# Mutating a minibinder against an HTH domain protein

The target, an HTH domain protein: MSTRQLPTGVESPRGKLVYLYLSTNESATLDELHGELDVPRITLYSVLKTLRSRGVVEQDGDSYVATRPL

The starting binder, 77 residues long: SEEEKREVEAESAKELKVFAKSSSKLARPAWKAVKRLVKNGKLKQIRRVFRKARRRYKKGGLKAGVLSLLLMLLSLL

Modelled complex:
Amino acid sequence: MSTRQLPTGVESPRGKLVYLYLSTNESATLDELHGELDVPRITLYSVLKTLRSRGVVEQDGDSYVATRPL
Amino acid sequence: SEEEKREVEAESAKELKVFAKSSSKLARPAWKAVKRLVKNGKLKQIRRVFRKARRRYKKGGLKAGVLSLLLMLLSLL
Repeated sequence: MSTRQLPTGVESPRGKLVYLYLSTNESATLDELHGELDVPRITLYSVLKTLRSRGVVEQDGDSYVATRPL
Repeated sequence: SEEEKREVEAESAKELKVFAKSSSKLARPAWKAVKRLVKNGKLKQIRRVFRKARRRYKKGGLKAGVLSLLLMLLSLL
């Protein structure tokens, strides 16, 4: 098992999913992530909080962006 | 082998084109994950994942299939 292609500290599948989605689609709002990934909004708040605390995702207004694309 | 890597990439690209017709925004990250797994030599695992995703697609539709595919691919990274 290797996580070298993903940021350190993003271990959950949903965390990896959100990060990879943002890095390949440039940016997304919470509504876009919810609709595209079929992840509940409450879960997205938690995942995005974690990704932001790790410094790999930033919030730009209503949009989220990956700070280091894969 | 490099030939086998190219074969798996081609097979995966063909499969993902089908999914992209209904969810291009999910197909893009799936393709990126496939390319990384091919580089890491996980060719049999990629084929297994696509077979499992096909079963999910037949039960729950294309979006459910590609989302399941993406999550399974990510578990291998």

The site centers on a helical stretch of the target from P13 to N25, flanked by E32 to L37 and by loop residues including Q5, L6 and L70. The binder faces it with helices 2 and 4.

Each round mutates the parent sequence, meaning the best binder so far. All structures and binding outcomes here are computed, with no experiment behind them.

## Round 1: S22A/N40E

Binder S22 in helix 1 and N40 in helix 2 make no lasting contact with the target. Does replacing them matter?

Result: Predicted affinity is higher, and both mutations are kept. Neither new residue engages the target, though binder K32 now meets target L20, so the effect is probably indirect.

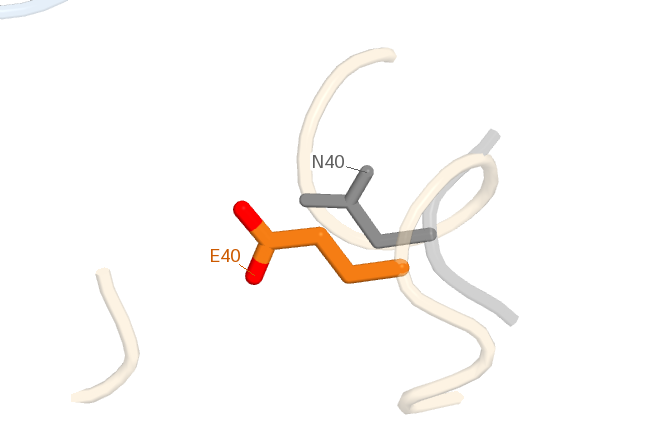
N40E, with the old side chain gray and the new one orange; target residues, blue in other close-ups, are too distant to draw. Here and below, any dashes link polar atoms that lie close in one sampled model; the description keeps to bonds found in a majority of the models.

## Round 2: K63E/L74V

In helix 4, K63 hydrogen-bonds to the target's G35 backbone and rests against its E36, while binder L74 covers target K16 and L17. How do glutamate and valine fare?

Result: Computed binding goes down sharply, with no reliable bound structure. Repulsion from target E36 is plausible, but the mutations cannot be separated.

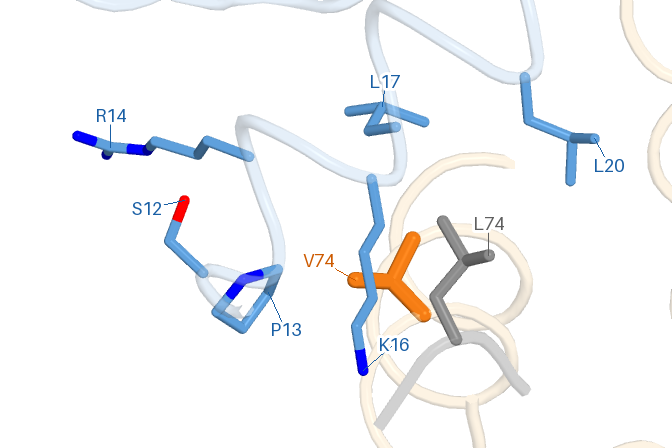
L74V, overlaid on the parent's pose, near target P13, K16 and L17.

## Round 3: K25A/A33S

In helix 2, K25 lies against target Y21 and N25, its backbone hydrogen-bonding to the latter, and binder A33 grazes target L20. What do alanine and serine do here?

Result: Predicted affinity is far lower, and the binder's placement becomes uncertain. Lost lysine packing or added polarity near target L20 could be responsible.

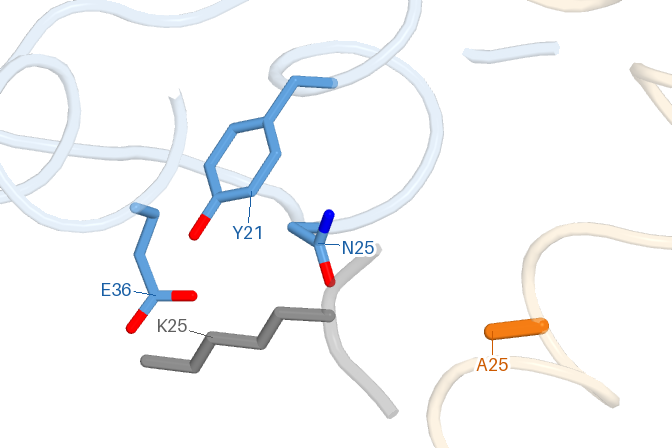
K25A, overlaid on the parent's pose, near target Y21, N25 and E36.

## Round 4: L77Q

The binder's last residue, L77, only brushes target K16. What if it becomes glutamine?

Result: Computed binding goes down steeply, and no convincing complex emerges. So light a contact does not explain the drop, though nearby target leucines may favor a nonpolar neighbor.

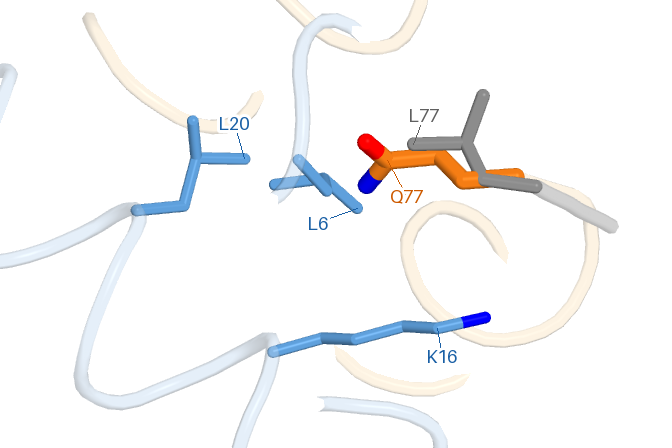
L77Q, overlaid on the parent's pose, near target L6, K16 and L20.

## Round 5: R28E/A33R

Binder R28 in helix 2 hydrogen-bonds to target N25, and binder A33 sits just within reach of target L20. What follows from reversing one charge and adding another?

Result: Predicted affinity is much lower, with no dependable binding geometry. Glutamate may lose the hydrogen bond, or arginine may crowd target L20.

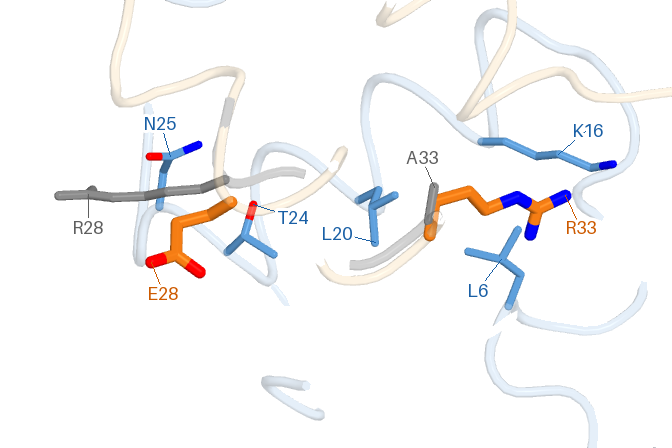
R28E/A33R, overlaid on the parent's pose, near target L20, T24 and N25.

## Round 6: K25H/L74S

Binder K25 leans on target Y21 and N25, and binder L74 on target K16 and L17. How do histidine and serine compare?

Result: Computed binding goes down. H25 retains only the backbone hydrogen bond, and S74 touches only target K16. Thinner packing is a likely cause, though this pair cannot show which loss matters.

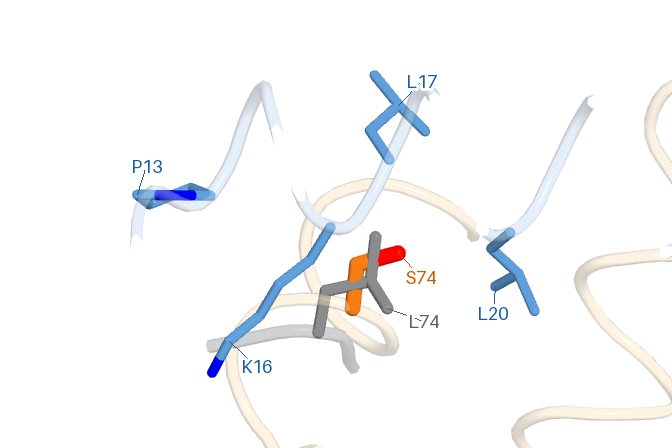
L74S beside target P13, K16, L17 and L20.

## Round 7: R36M

R36, in binder helix 2, rests on target Q5. What does methionine do in its place?

Result: Predicted affinity is far higher, and R36M joins the parent sequence. M36 keeps target Q5 and also reaches target L6 and L70. A flexible, uncharged chain probably suits these leucines better than arginine's charged tip.

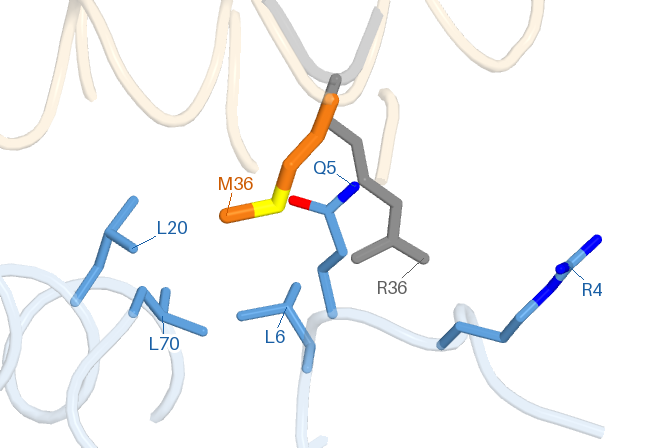
R36M among target Q5, L6, L20 and L70.

## Round 8: L26Q

Binder L26 in helix 2 sits against target Y21. What happens with a polar glutamine?

Result: Computed binding holds steady, so leucine stays. Q26 hydrogen-bonds to the backbone and side chain of target E36, while binder L77 leaves target L6. The new bonds may simply offset lost packing.

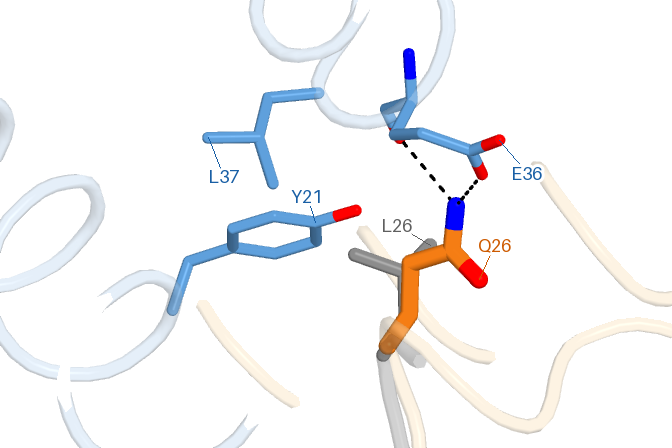
L26Q beside target Y21, E36 and L37.

## Round 9: K25R/K39H

Binder K25 contacts target Y21 and N25, while K39, farther along helix 2, skims target Q5. Do arginine and histidine make a difference?

Result: Predicted affinity is about the same, and neither is kept. R25 preserves lysine's contacts and adds hydrogen bonds to target Y21 and the target's S27 backbone; H39 grazes target R4. The extra bonds bring no evident net gain.

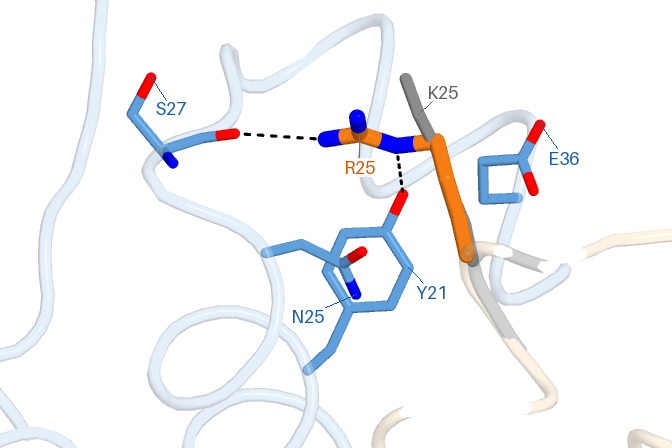
K25R near target Y21, N25 and S27.

## Round 10: L26H/M36Q

Binder L26 touches target Y21, and binder M36 nestles among target Q5, L6 and L70. What if both turn polar?

Result: Computed binding goes far down, leaving no trustworthy pose. Losing methionine's nonpolar contacts is a reasonable explanation, but histidine may contribute too.

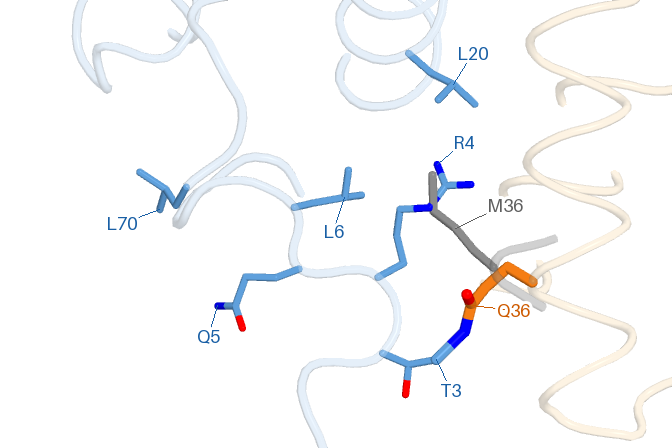
M36Q near target Q5, L6, L20 and L70.

## Round 11: Y57A/L70A

Y57 in helix 3 has no stable target contact, and the binder's own L70, in helix 4, meets target L17. What comes of trimming both to alanine?

Result: Predicted affinity is higher, and the pair is carried forward. A70 still touches target L17, as binder P29 now does too. Binder K25 gains a salt bridge to target E32, while some contacts lapse, including binder L26 with target Y21. The smaller side chains may let the binder settle differently, but neither can be credited alone.

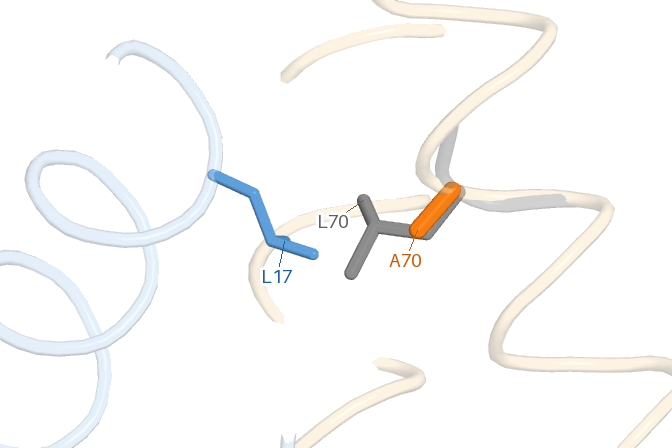
L70A beside target L17.

## Round 12: P29I/G60V

P29 in binder helix 2 fits against target L17, L20 and Y21; G60 in helix 3 has no regular target partner. How do branched side chains fare?

Result: Computed binding goes down heavily. I29 keeps proline's partners, but binder K25 loses its salt bridge and backbone hydrogen bond, and binder S23 its bond to target E36. Isoleucine's bulk may displace this polar edge.

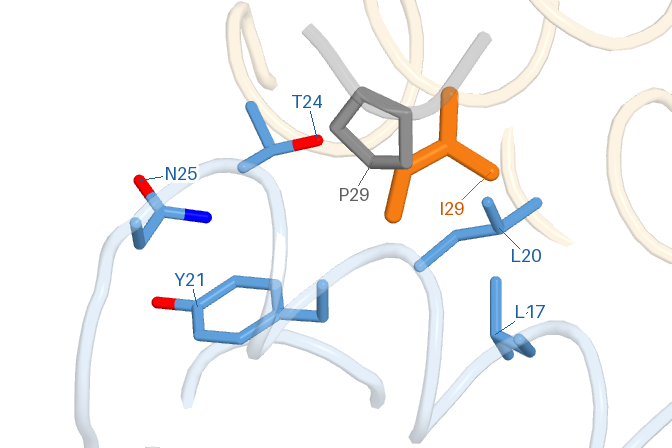
P29I among target L17, L20 and Y21.

## Round 13: P29I/I46V

The same proline, facing target L17, L20 and Y21, now changes alongside I46, a helix 3 residue without lasting target contact. Does the pairing matter?

Result: Predicted affinity is again far lower, and the same polar bonds disappear. That points to the shared P29I, although it is never tested alone.

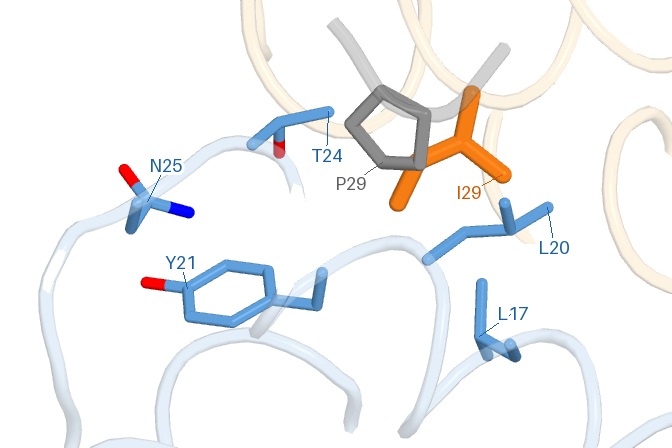
P29I near target L17, L20, Y21, T24 and N25.

## Round 14: K39Q

In the current parent sequence, K39 makes no consistent target contact. What does removing its charge do?

Result: Computed binding is essentially unchanged, and lysine stays. Q39 finds no partner either, which probably explains the indifference.

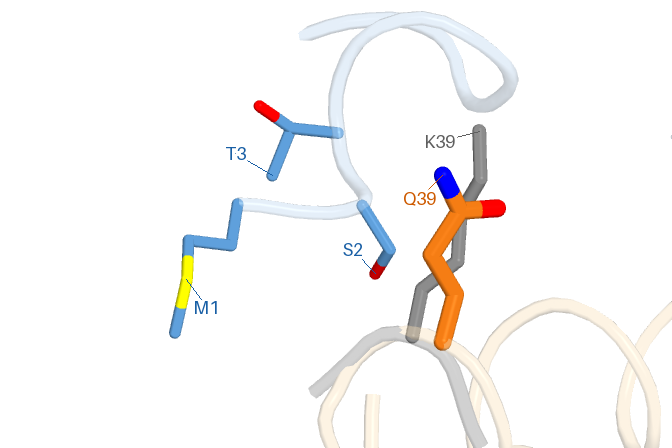
K39Q near target M1, S2 and T3.

## Round 15: L74S

Binder L74 now spans target P13, K16 and L17. What does serine do on its own?

Result: Predicted affinity stays level, and the mutation is not adopted. S74 touches target K16 and L17, while binder S75 picks up target P13, perhaps compensating. This casts suspicion on K25H in round 6, though the parent sequence has since changed.

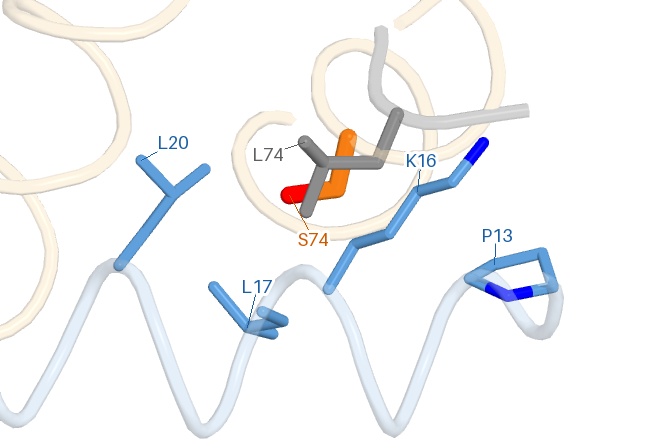
L74S against target P13, K16 and L17.

## Round 16: K32M

K32 in binder helix 2 lies along target T24 and target L70. How does an uncharged chain of similar length compare?

Result: Computed binding barely moves, so the parent sequence stands. M32 retains only target L70, suggesting that lysine's charge is dispensable here.

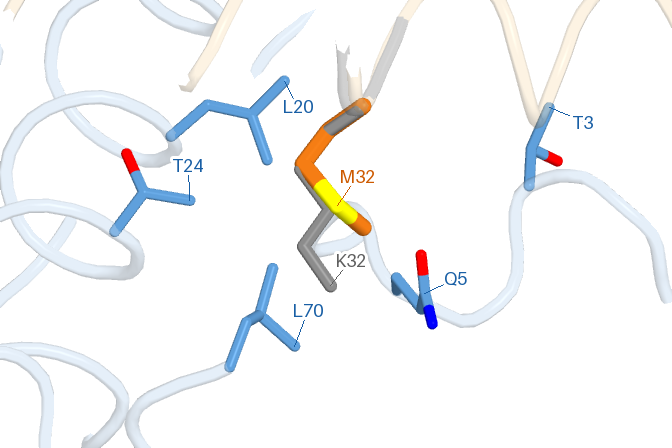
K32M near target L20, T24 and L70.

## Round 17: K35T

Binder K35, also in helix 2, has no persistent target partner. What does the shorter threonine change?

Result: Predicted affinity is much the same, and K35T is left out. T35 stays off the interface, and binder K32 loses target T24 at no apparent cost.

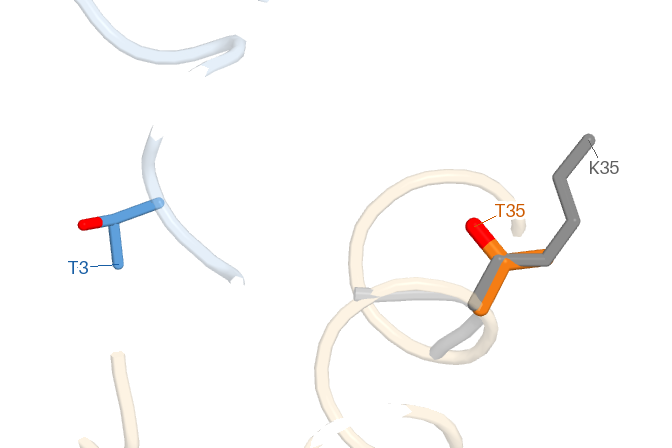
K35T near target T3.

## The resulting design

The best design comes from round 11 and carries S22A/R36M/N40E/Y57A/L70A. Its interface is confidently modelled, and its predicted affinity is far higher than the starting binder's.

Its sequence: SEEEKREVEAESAKELKVFAKASSKLARPAWKAVKMLVKEGKLKQIRRVFRKARRRAKKGGLKAGVLSLALMLLSLL

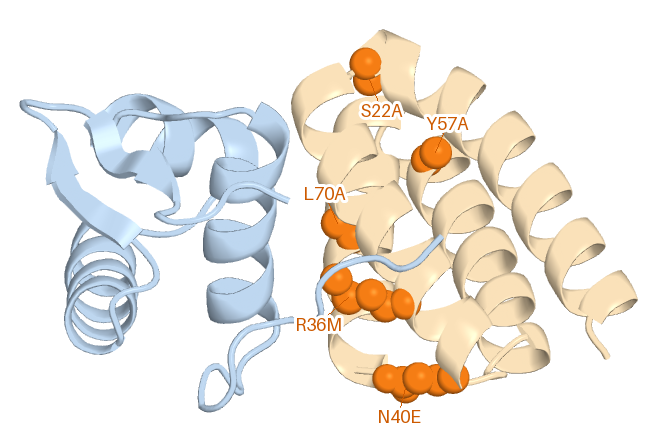
The final complex, with the target pale blue, the binder pale orange and the mutated side chains as orange spheres.

## What this target wants from a binder

The predictions favor a nonpolar center. Binder L26, P29, A70, L71 and L74 gather around target L17, while hydrophobic M36 and L77 reach target L6. Compact residues suit positions 29 and 70, although the evidence for both comes from paired mutations.

At the edge, they favor long, positive side chains: binder K25 against target Y21, N25 and E32, and binder R28 beside target T24 and N25. Binder positions 26, 32, 35, 39 and 74 each tolerate at least one substitution.

Computed binding argues against isoleucine at binder position 29, glutamine at 77 and arginine at 36. With less certainty, it also discourages glutamine at 36, shorter residues at 25, acids at 28 or 63, and polar or bulky replacements for A33.